# Side-chain swaps in a minibinder against a GNAT acetyltransferase

The target is an N-acetylglutamate synthase-like GNAT family acetyltransferase from Micromonosporaceae. Its site combines a strand available for backbone pairing with neighboring helices and loops, where hydrophobic side chains lie among histidines and arginines.

Target sequence: MVRMAGVDDVVALAELRDIEPNQLPAFTDWMAAHAKTHLPFVAEVDGQIVGCAWLLVAERVPGNGDLDRRFGDIQSVMVREEHRGQSIGSALIEAILTEARRQALLHVTVHSGRRAVDFYLRNGFGHHRQLLLWP

Starting binder, 70 residues: MTLEEAIEKVYEENKDLKQSELMDKLYSALEEVAEENGYSEIEVESVFYVFLYDNGYDFVLTANFGGDDQ

In silico complex, binder last:
Amino acid sequence: MVRMAGVDDVVALAELRDIEPNQLPAFTDWMAAHAKTHLPFVAEVDGQIVGCAWLLVAERVPGNGDLDRRFGDIQSVMVREEHRGQSIGSALIEAILTEARRQALLHVTVHSGRRAVDFYLRNGFGHHRQLLLWP
Amino acid sequence: MTLEEAIEKVYEENKDLKQSELMDKLYSALEEVAEENGYSEIEVESVFYVFLYDNGYDFVLTANFGGDDQ
Repeated sequence: MVRMAGVDDVVALAELRDIEPNQLPAFTDWMAAHAKTHLPFVAEVDGQIVGCAWLLVAERVPGNGDLDRRFGDIQSVMVREEHRGQSIGSALIEAILTEARRQALLHVTVHSGRRAVDFYLRNGFGHHRQLLLWP
Repeated sequence: MTLEEAIEKVYEENKDLKQSELMDKLYSALEEVAEENGYSEIEVESVFYVFLYDNGYDFVLTANFGGDDQ
């Protein structure tokens, strides 16, 4: 089951980010301060969090008659090794894209590793000729 | 010609171009071969992004929901 994470999930989210216990209060404060822009999603199997992915929601400068020009970026996709190959990553991404559509985001970006390219393509990601990277 | 053969050939012929021009030439060459040989858009994009990864170029993938009116 995939769902948006709540405050009770902070320990699991921190563990998936390799955050040490003495940094947990700072991580919790960071999550609270960024709750409007950094949306965590978790995958749960038999009561255990086995994966996560984050959606950054960012604003763009408004245009005439279009003040809501937000876009998203997928960050920190992680599925515990023993649960890989079970479509959990796909479920996390589907939940994120559902939320992106609900918020009317213009597009969502992701950096991909070599093995994940076909995974993201299968999930509706692709080429965007107008999106350029510096340098 | 395969997609892999085409991108390698165009890369070798154009690797001294500035990056934005190189990326355009690589992608356009794949589109041309795909049109001639019936490869799908996903096959083109898979070859393109794997090639970028293998050659150390940064990239992002995009899911577009409402058009590119930027």

The binder lays its third helix against target Val117, Leu121 and His127, and pairs a short strand with target Val108 and Val110. All structures and binding outcomes here come from computation, not measurement. Each mutant is built on, and compared with, the best design so far, called the template.

## Y49F + A63Y

Binder Tyr49, in the third helix, touches target Val117 and hydrogen-bonds to His127. Binder Ala63, in the strand, pairs with target Val108 and touches Phe125. The predicted annotation for this pair is affinity-enhancing, and the mutant becomes the template.

Phe49 gives up the hydrogen bond but adds contact with target Leu121 and Gly126. Tyr63 keeps the pairing, reaches target Leu97 and Gly124, and hydrogen-bonds to Arg101. Fuller packing probably helps, though neither swap can be credited alone.

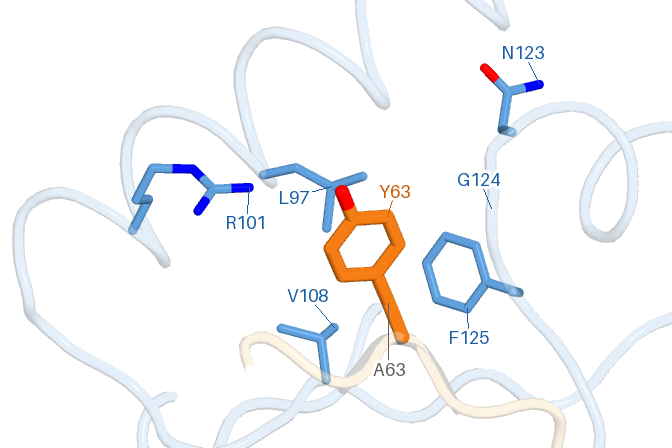
A63Y, with the old side chain in gray, the new one in orange, and target residues including Leu97, Arg101 and Phe125 in blue. Only one of the repeated predictions is pictured each time, with dashes for its possible hydrogen bonds; the text follows the consensus of the predictions, so the two can differ.

## N64I + D69Y

Binder Asn64, in the strand, grazes target Leu106, His107 and His128, while the binder's tail residue Asp69 has no lasting partner. This variant is thought to leave the binder far less able to bind. No reliable complex emerges, and the sparse original contacts do not explain why.

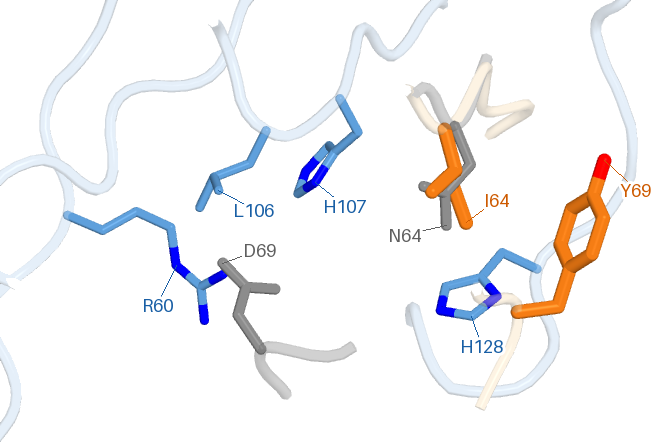
N64I + D69Y beside target Arg60, Leu106, His107 and His128.

## Y27Q + V60T

Binder Tyr27, in the second helix, rests on target His127. Binder Val60, just before the strand, lies against target Thr109, Val110 and His111. Swapping in this pair is predicted to make a much weaker binder.

Gln27 hydrogen-bonds to target His127, and Thr60 touches only target His111 and Leu133. Binder Glu45 also loses its hold on target Gly126 and His127. The more polar side chains seem to be poor compensation for the lost packing.

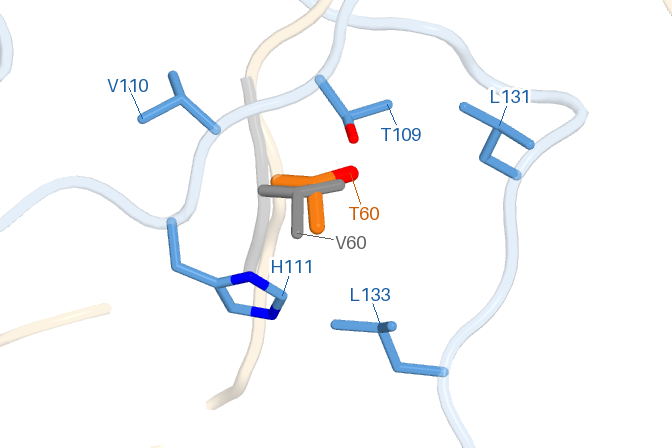
V60T beside target Thr109, Val110, His111 and Leu133.

## F49Y + D54L

Binder Phe49 contacts target Val117, Leu121, Gly126 and His127. Further along the same binder helix, Asp54 forms a salt bridge with target Arg114. The computed annotation is strongly affinity-reducing, with no dependable bound structure. The starting design accommodates Tyr49, so suspicion falls on leucine's inability to pair with arginine's charge.

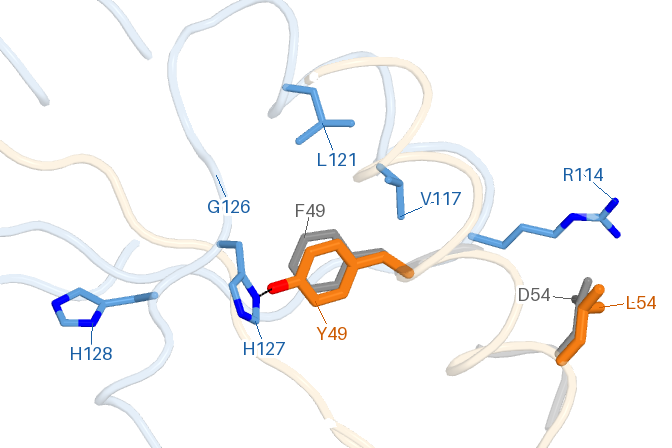
F49Y + D54L beside target Arg114, Val117, Leu121 and His127.

## F48Y + F49V

In the binder's third helix, Phe48 leans on target His127, and Phe49 covers the target patch around Val117 and Leu121. The mutant is expected to be far less able to bind, and its placement is uncertain. Valine may be too short to replace the ring, and the added hydroxyl could also interfere.

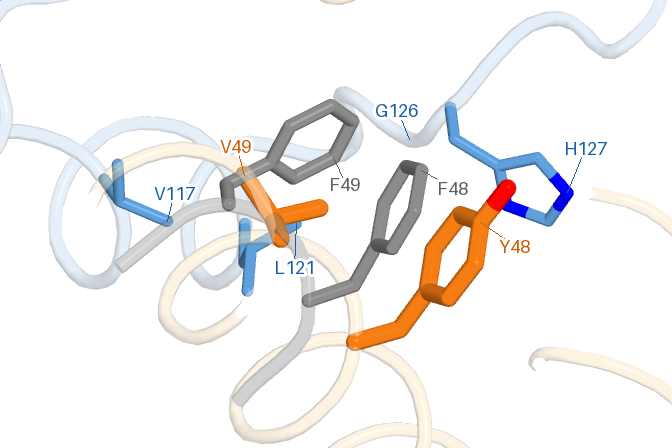
F48Y + F49V beside target Val117, Leu121, Gly126 and His127.

## V60M + L61Y

Binder Val60 lies along target Thr109 to His111. Binder Leu61 pairs its backbone with target Val110 and nestles against Leu121 and Phe125. These swaps are predicted to leave a much weaker binder. No convincing arrangement is found, but the longer side chains plausibly crowd the start of the strand.

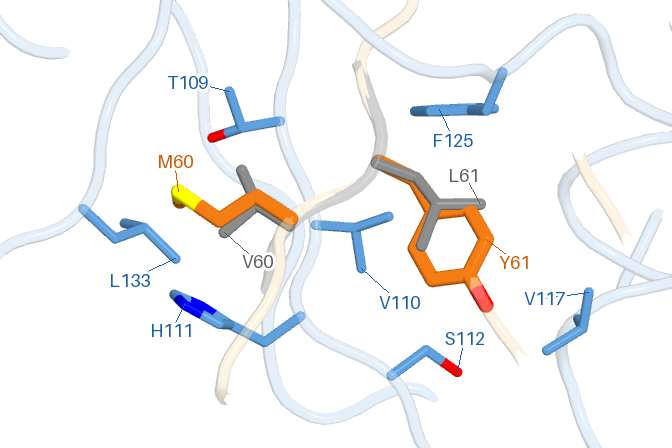
V60M + L61Y beside target Val110, His111, Val117 and Phe125.

## F49M + F65I

Binder Phe49 spans target Val117, Leu121, Gly126 and His127. Binder Phe65, just past the strand, touches target Leu97, Ala100, Arg101, His107 and Val108. The modelled effect is strongly affinity-reducing.

Met49 retains only target Val117 and His127. Ile65 gains target Leu105 and a backbone hydrogen bond to Leu106, but loses Leu97, His107 and Val108. Hydrophobicity alone seems insufficient, with a broad ring needed at one or both positions.

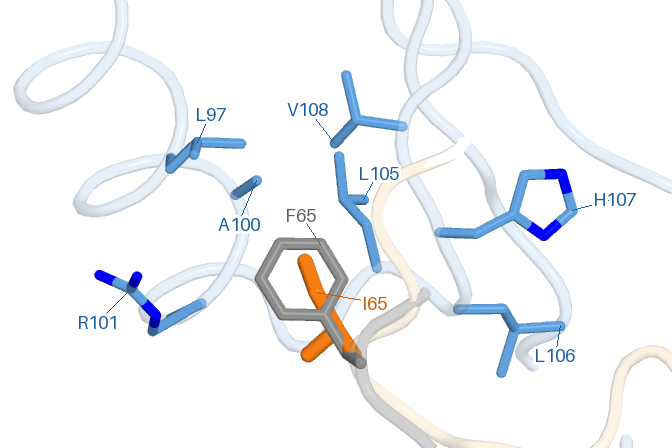
F65I beside target Leu97, Ala100, Arg101 and His107.

## Q19A + D58L

Binder Gln19, in the second helix, brushes target Leu133 and Pro135, and the binder's loop residue Asp58 also touches Leu133. This variant is thought to be far less able to bind, and it cannot be placed reliably. These modest contacts offer little explanation, although aspartate might help shape the loop.

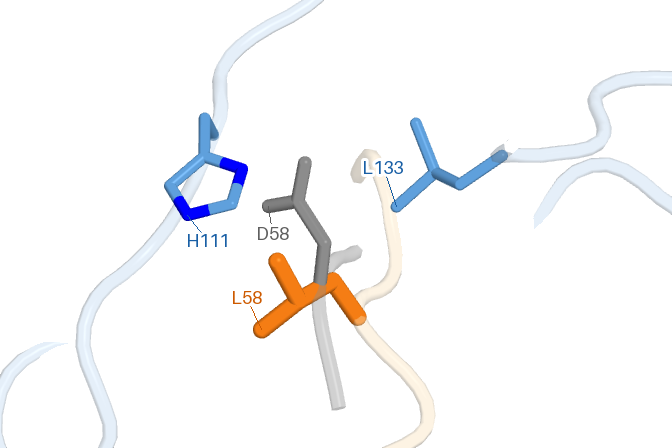
D58L beside target His111 and Leu133.

## T62N + Y63Q

In the strand, binder Thr62 touches target His107 and His128 and pairs with Gly126. Binder Tyr63 covers target Leu97, Gly124 and Phe125 and hydrogen-bonds to Arg101. Swapping in the amides is expected to give a much weaker binder, with no trustworthy bound geometry. Losing the ring and threonine's strand-favoring branched shape may both contribute.

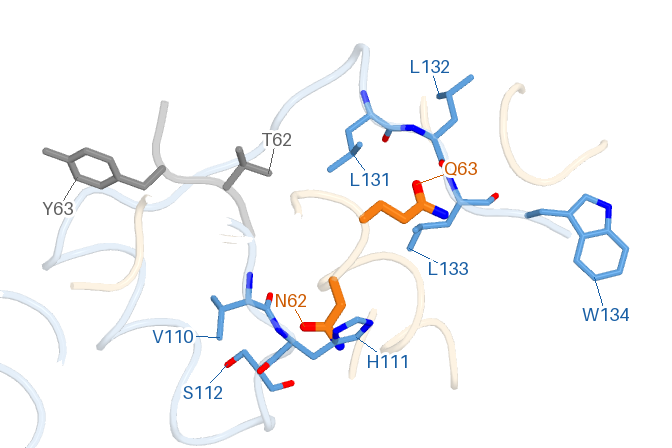
T62N + Y63Q laid onto the template's pose, with target Val110 to Ser112 and Leu131 to Trp134.

## D54S + L61Q

Binder Asp54 pairs with the charge of target Arg114, while binder Leu61 sits against target Leu121 and Phe125. The predicted annotation is strongly affinity-reducing, and the complex is unresolved. Serine cannot form the salt bridge, and glutamine brings a polar group to a hydrophobic surface, so either could be responsible.

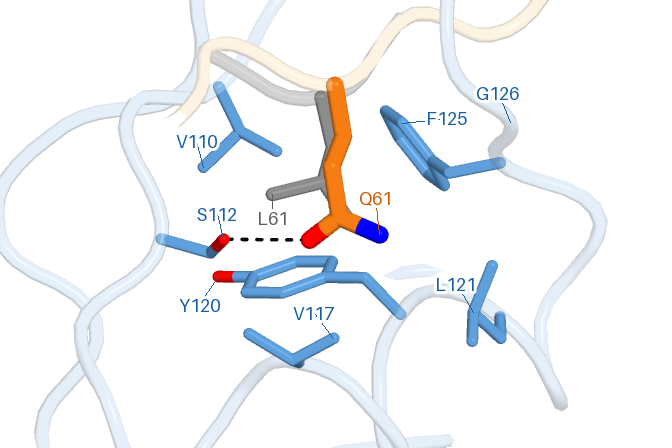
L61Q beside target Val110, Tyr120, Leu121 and Phe125.

## S46V + F49E

Binder Ser46 hydrogen-bonds to target Asp118. A helical turn away, binder Phe49 covers target Val117 and Leu121. The mutant is computed to be far less able to bind, with no settled position on the target. Valine lacks the hydroxyl, and glutamate's charge probably sits badly on a nonpolar patch near target Asp118.

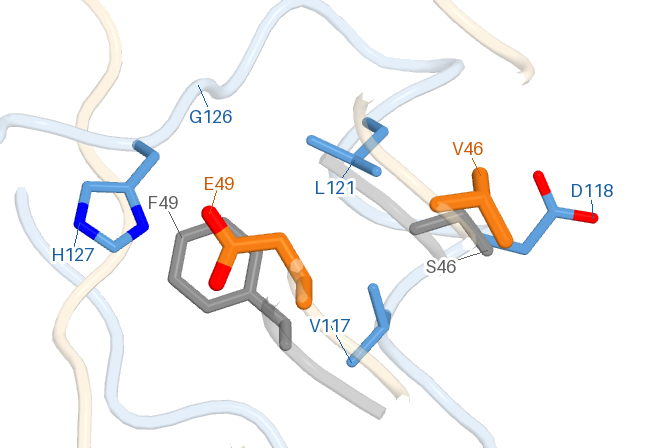
S46V + F49E beside target Val117, Asp118 and Leu121.

## E45Y + T62S

Binder Glu45, in the third helix, touches target Leu121, Gly126 and His127 and hydrogen-bonds to the His127 backbone. Binder Thr62 rests against target His107 and His128. These swaps are predicted to leave a weaker binder.

Tyr45 keeps the packing without the hydrogen bond, whereas Ser62 keeps its backbone pairing without the packing. Either loss could account for the decline.

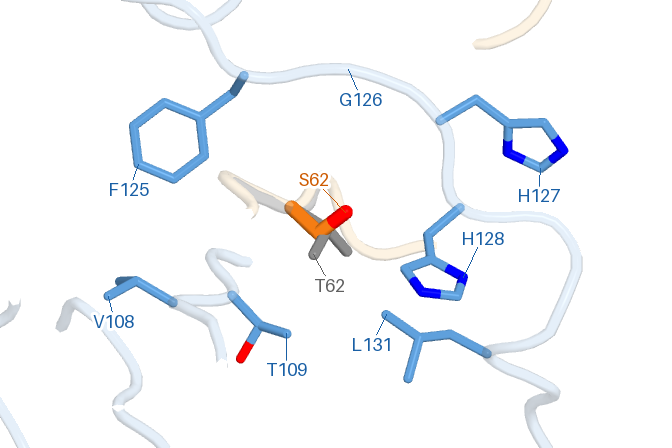
T62S beside target Thr109, Gly126 and His128.

## D24A + F49Y

Binder Asp24, in the second helix, forms a salt bridge with target Arg129. Binder Phe49 contacts target Val117, Leu121, Gly126 and His127. The computed annotation is affinity-reducing.

Ala24 has no stable partner. Tyr49 regains its hydrogen bond to target His127 but loses Leu121 and Gly126. This suggests that packing is worth more here than that bond, although the missing salt bridge clouds the comparison.

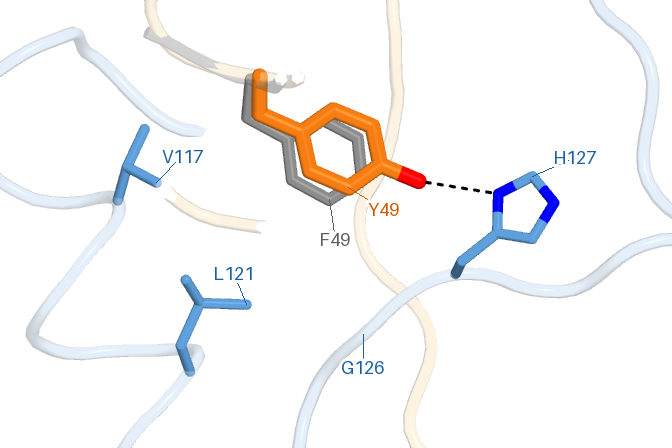
F49Y beside target Val117, Leu121, Gly126 and His127.

## S46W + Y63W

Binder Ser46 hydrogen-bonds to target Asp118, and binder Tyr63 to target Arg101 while lying against Leu97 and Phe125. This variant is thought to leave the binder far less able to bind. No credible complex results. Both hydroxyls are gone, and tryptophan may be too bulky at either position.

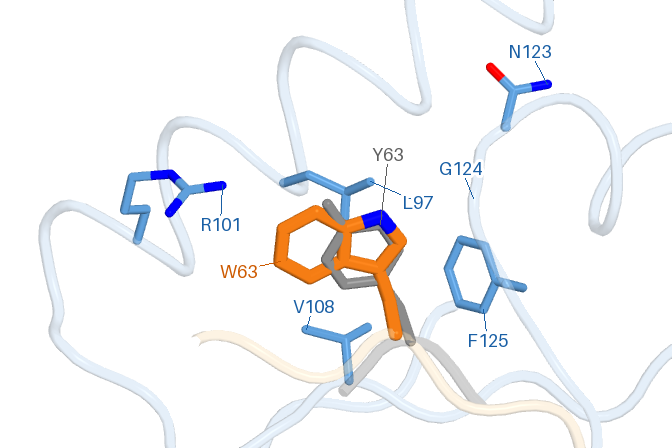
Y63W beside target Leu97, Arg101 and Phe125.

## T62I + D69I

Binder Thr62 touches target His107 and His128 and pairs with Gly126, while binder Asp69 makes no persistent contact. Swapping in the isoleucines is predicted to make a stronger binder. This mutant becomes the template, retaining Y49F + A63Y.

Ile62 preserves the pairing and touches target His107 and Thr109. Ile69 settles against target His107, His128, Gln130 and Leu131, and its backbone hydrogen-bonds to Arg60. Binder Gln70 adds backbone hydrogen bonds to target Arg60 and Arg69. The newly anchored tail is a plausible cause, but isoleucine also suits a strand, and the effects are not separated.

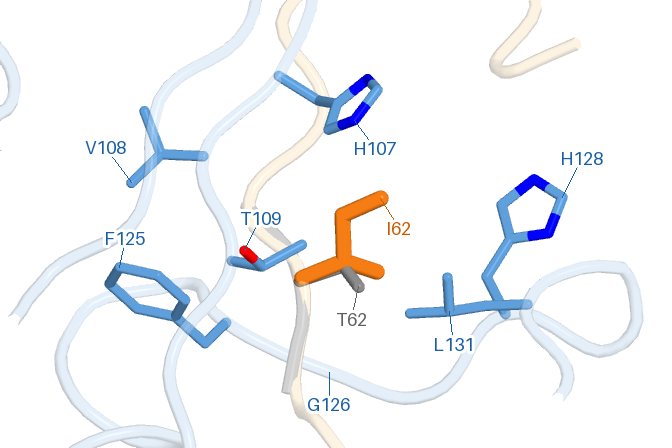
T62I beside target His107, Thr109, Gly126 and His128.

## D54E + Y63K

Binder Asp54 forms the salt bridge with target Arg114, and binder Tyr63 hydrogen-bonds to target Arg101. The modelled annotation is strongly affinity-reducing.

Glu54 has the same charge as aspartate yet loses the bridge, suggesting that length matters. Lys63 keeps the packing and pairing and hydrogen-bonds to the backbone of target Asn123, but its positive charge lies near target Arg101 and probably repels it.

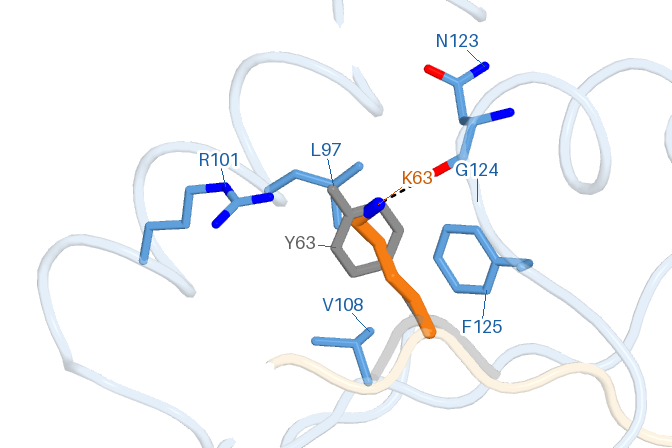
Y63K beside target Leu97, Arg101, Asn123 and Phe125.

## V50Q + I62Y

Binder Val50, in the third helix, only skims target Arg114. Binder Ile62 lies against target His107 and Thr109. The mutant is expected to be far less able to bind, and its bound arrangement is unclear. Tyrosine may crowd the paired strand, though a cost from glutamine cannot be excluded.

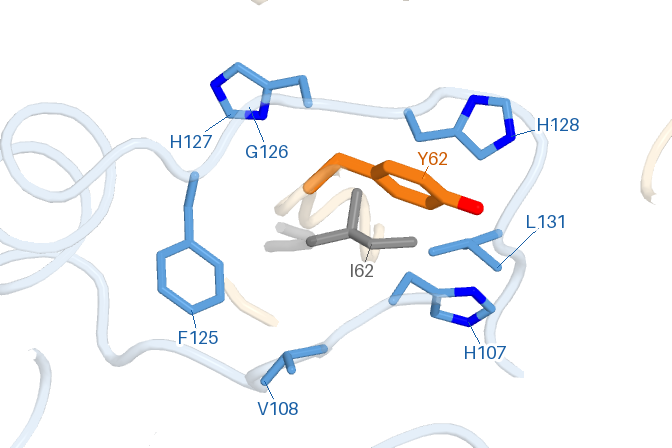
I62Y beside target His107, Gly126, His128 and Leu131.

## I62F + Q70T

Binder Ile62 contacts target His107 and Thr109, while the binder's last residue, Gln70, bonds through its backbone to target Arg60 and Arg69. These swaps are predicted to leave a weaker binder.

Thr70 preserves those bonds. Phe62 trades target Thr109 for His128 and Leu131, while binder Ile69 loses touch with Leu131. The ring may compete with the tail for the same surface.

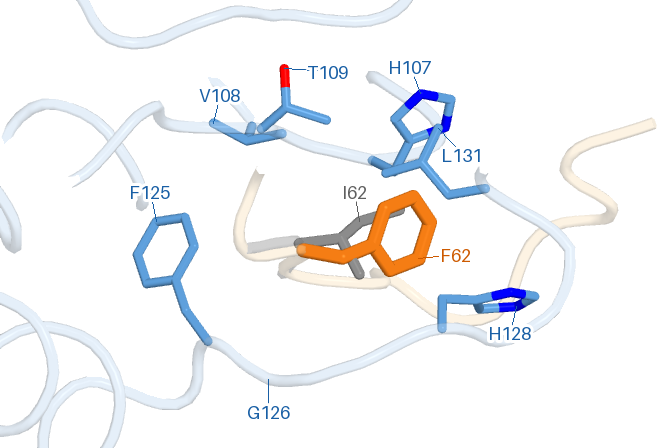
I62F beside target His107, Thr109, His128 and Leu131.

## E45D + V50I

Binder Glu45 touches target Leu121, Gly126 and His127 and hydrogen-bonds to the His127 backbone. Binder Val50 grazes target Arg114. The predicted annotation is affinity-enhancing, and both swaps join the template.

Asp45 keeps the hydrogen bond but packs only against target Leu121. Ile50 lightly brushes target Arg114 and Val117, and binder Ile62 now reaches target Leu131. The helix may seat better, but the contacts do not clearly explain the gain.

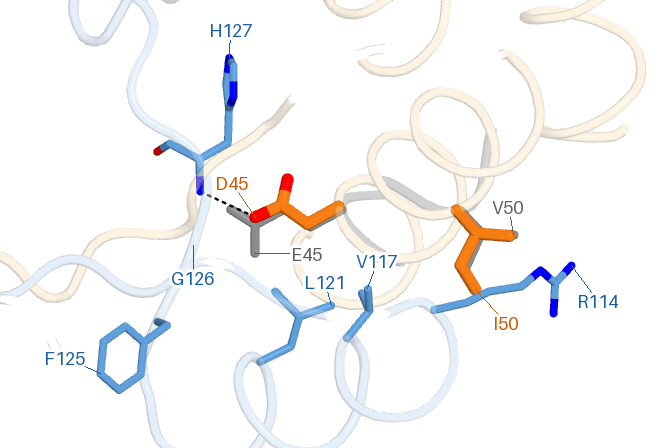
E45D + V50I beside target Arg114, Val117, Leu121 and His127.

## The resulting design

The best design carries E45D + Y49F + V50I + T62I + A63Y + D69I. It is predicted to bind far better than the starting binder, and its interface is modelled with confidence.

Final sequence: MTLEEAIEKVYEENKDLKQSELMDKLYSALEEVAEENGYSEIEVDSVFFIFLYDNGYDFVLIYNFGGDIQ

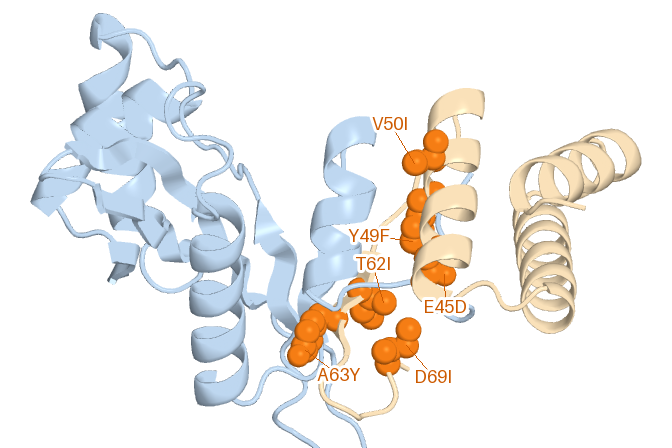
The whole final complex, with the target pale blue, the binder pale orange, and side chains that differ from the start as orange spheres.

## What this target wants from a binder

Because the swaps come in pairs, preferences at single positions are inferences. The predictions favor a binder segment from Leu61 to Phe65 whose backbone pairs with target Val110, Gly126, Val108 and Leu106. Its preferred side chains are aliphatic at binder Val60, Leu61 and Ile62, and aromatic at Tyr63 and Phe65. A hydrophobic Ile69 extends the binder's reach to target Gln130 and Leu131.

On the binder's helices, the predictions favor Phe49 against target Val117 and Leu121, surrounded by short polar residues: Asp45 for the backbone of target His127, Ser46 for target Asp118, and Asp54 for target Arg114. Binder Tyr27 and Phe48 rest on target His127, and binder Asp24 and Glu31 meet the charge of target Arg129.

The changes to avoid, by these predictions, are polar replacements at binder positions 49, 60 and 61, loss of the rings at 49, 63 and 65, large aromatics at 46, 61 and 62, a positive charge beside target Arg101, and replacement of binder Asp54, even by glutamate.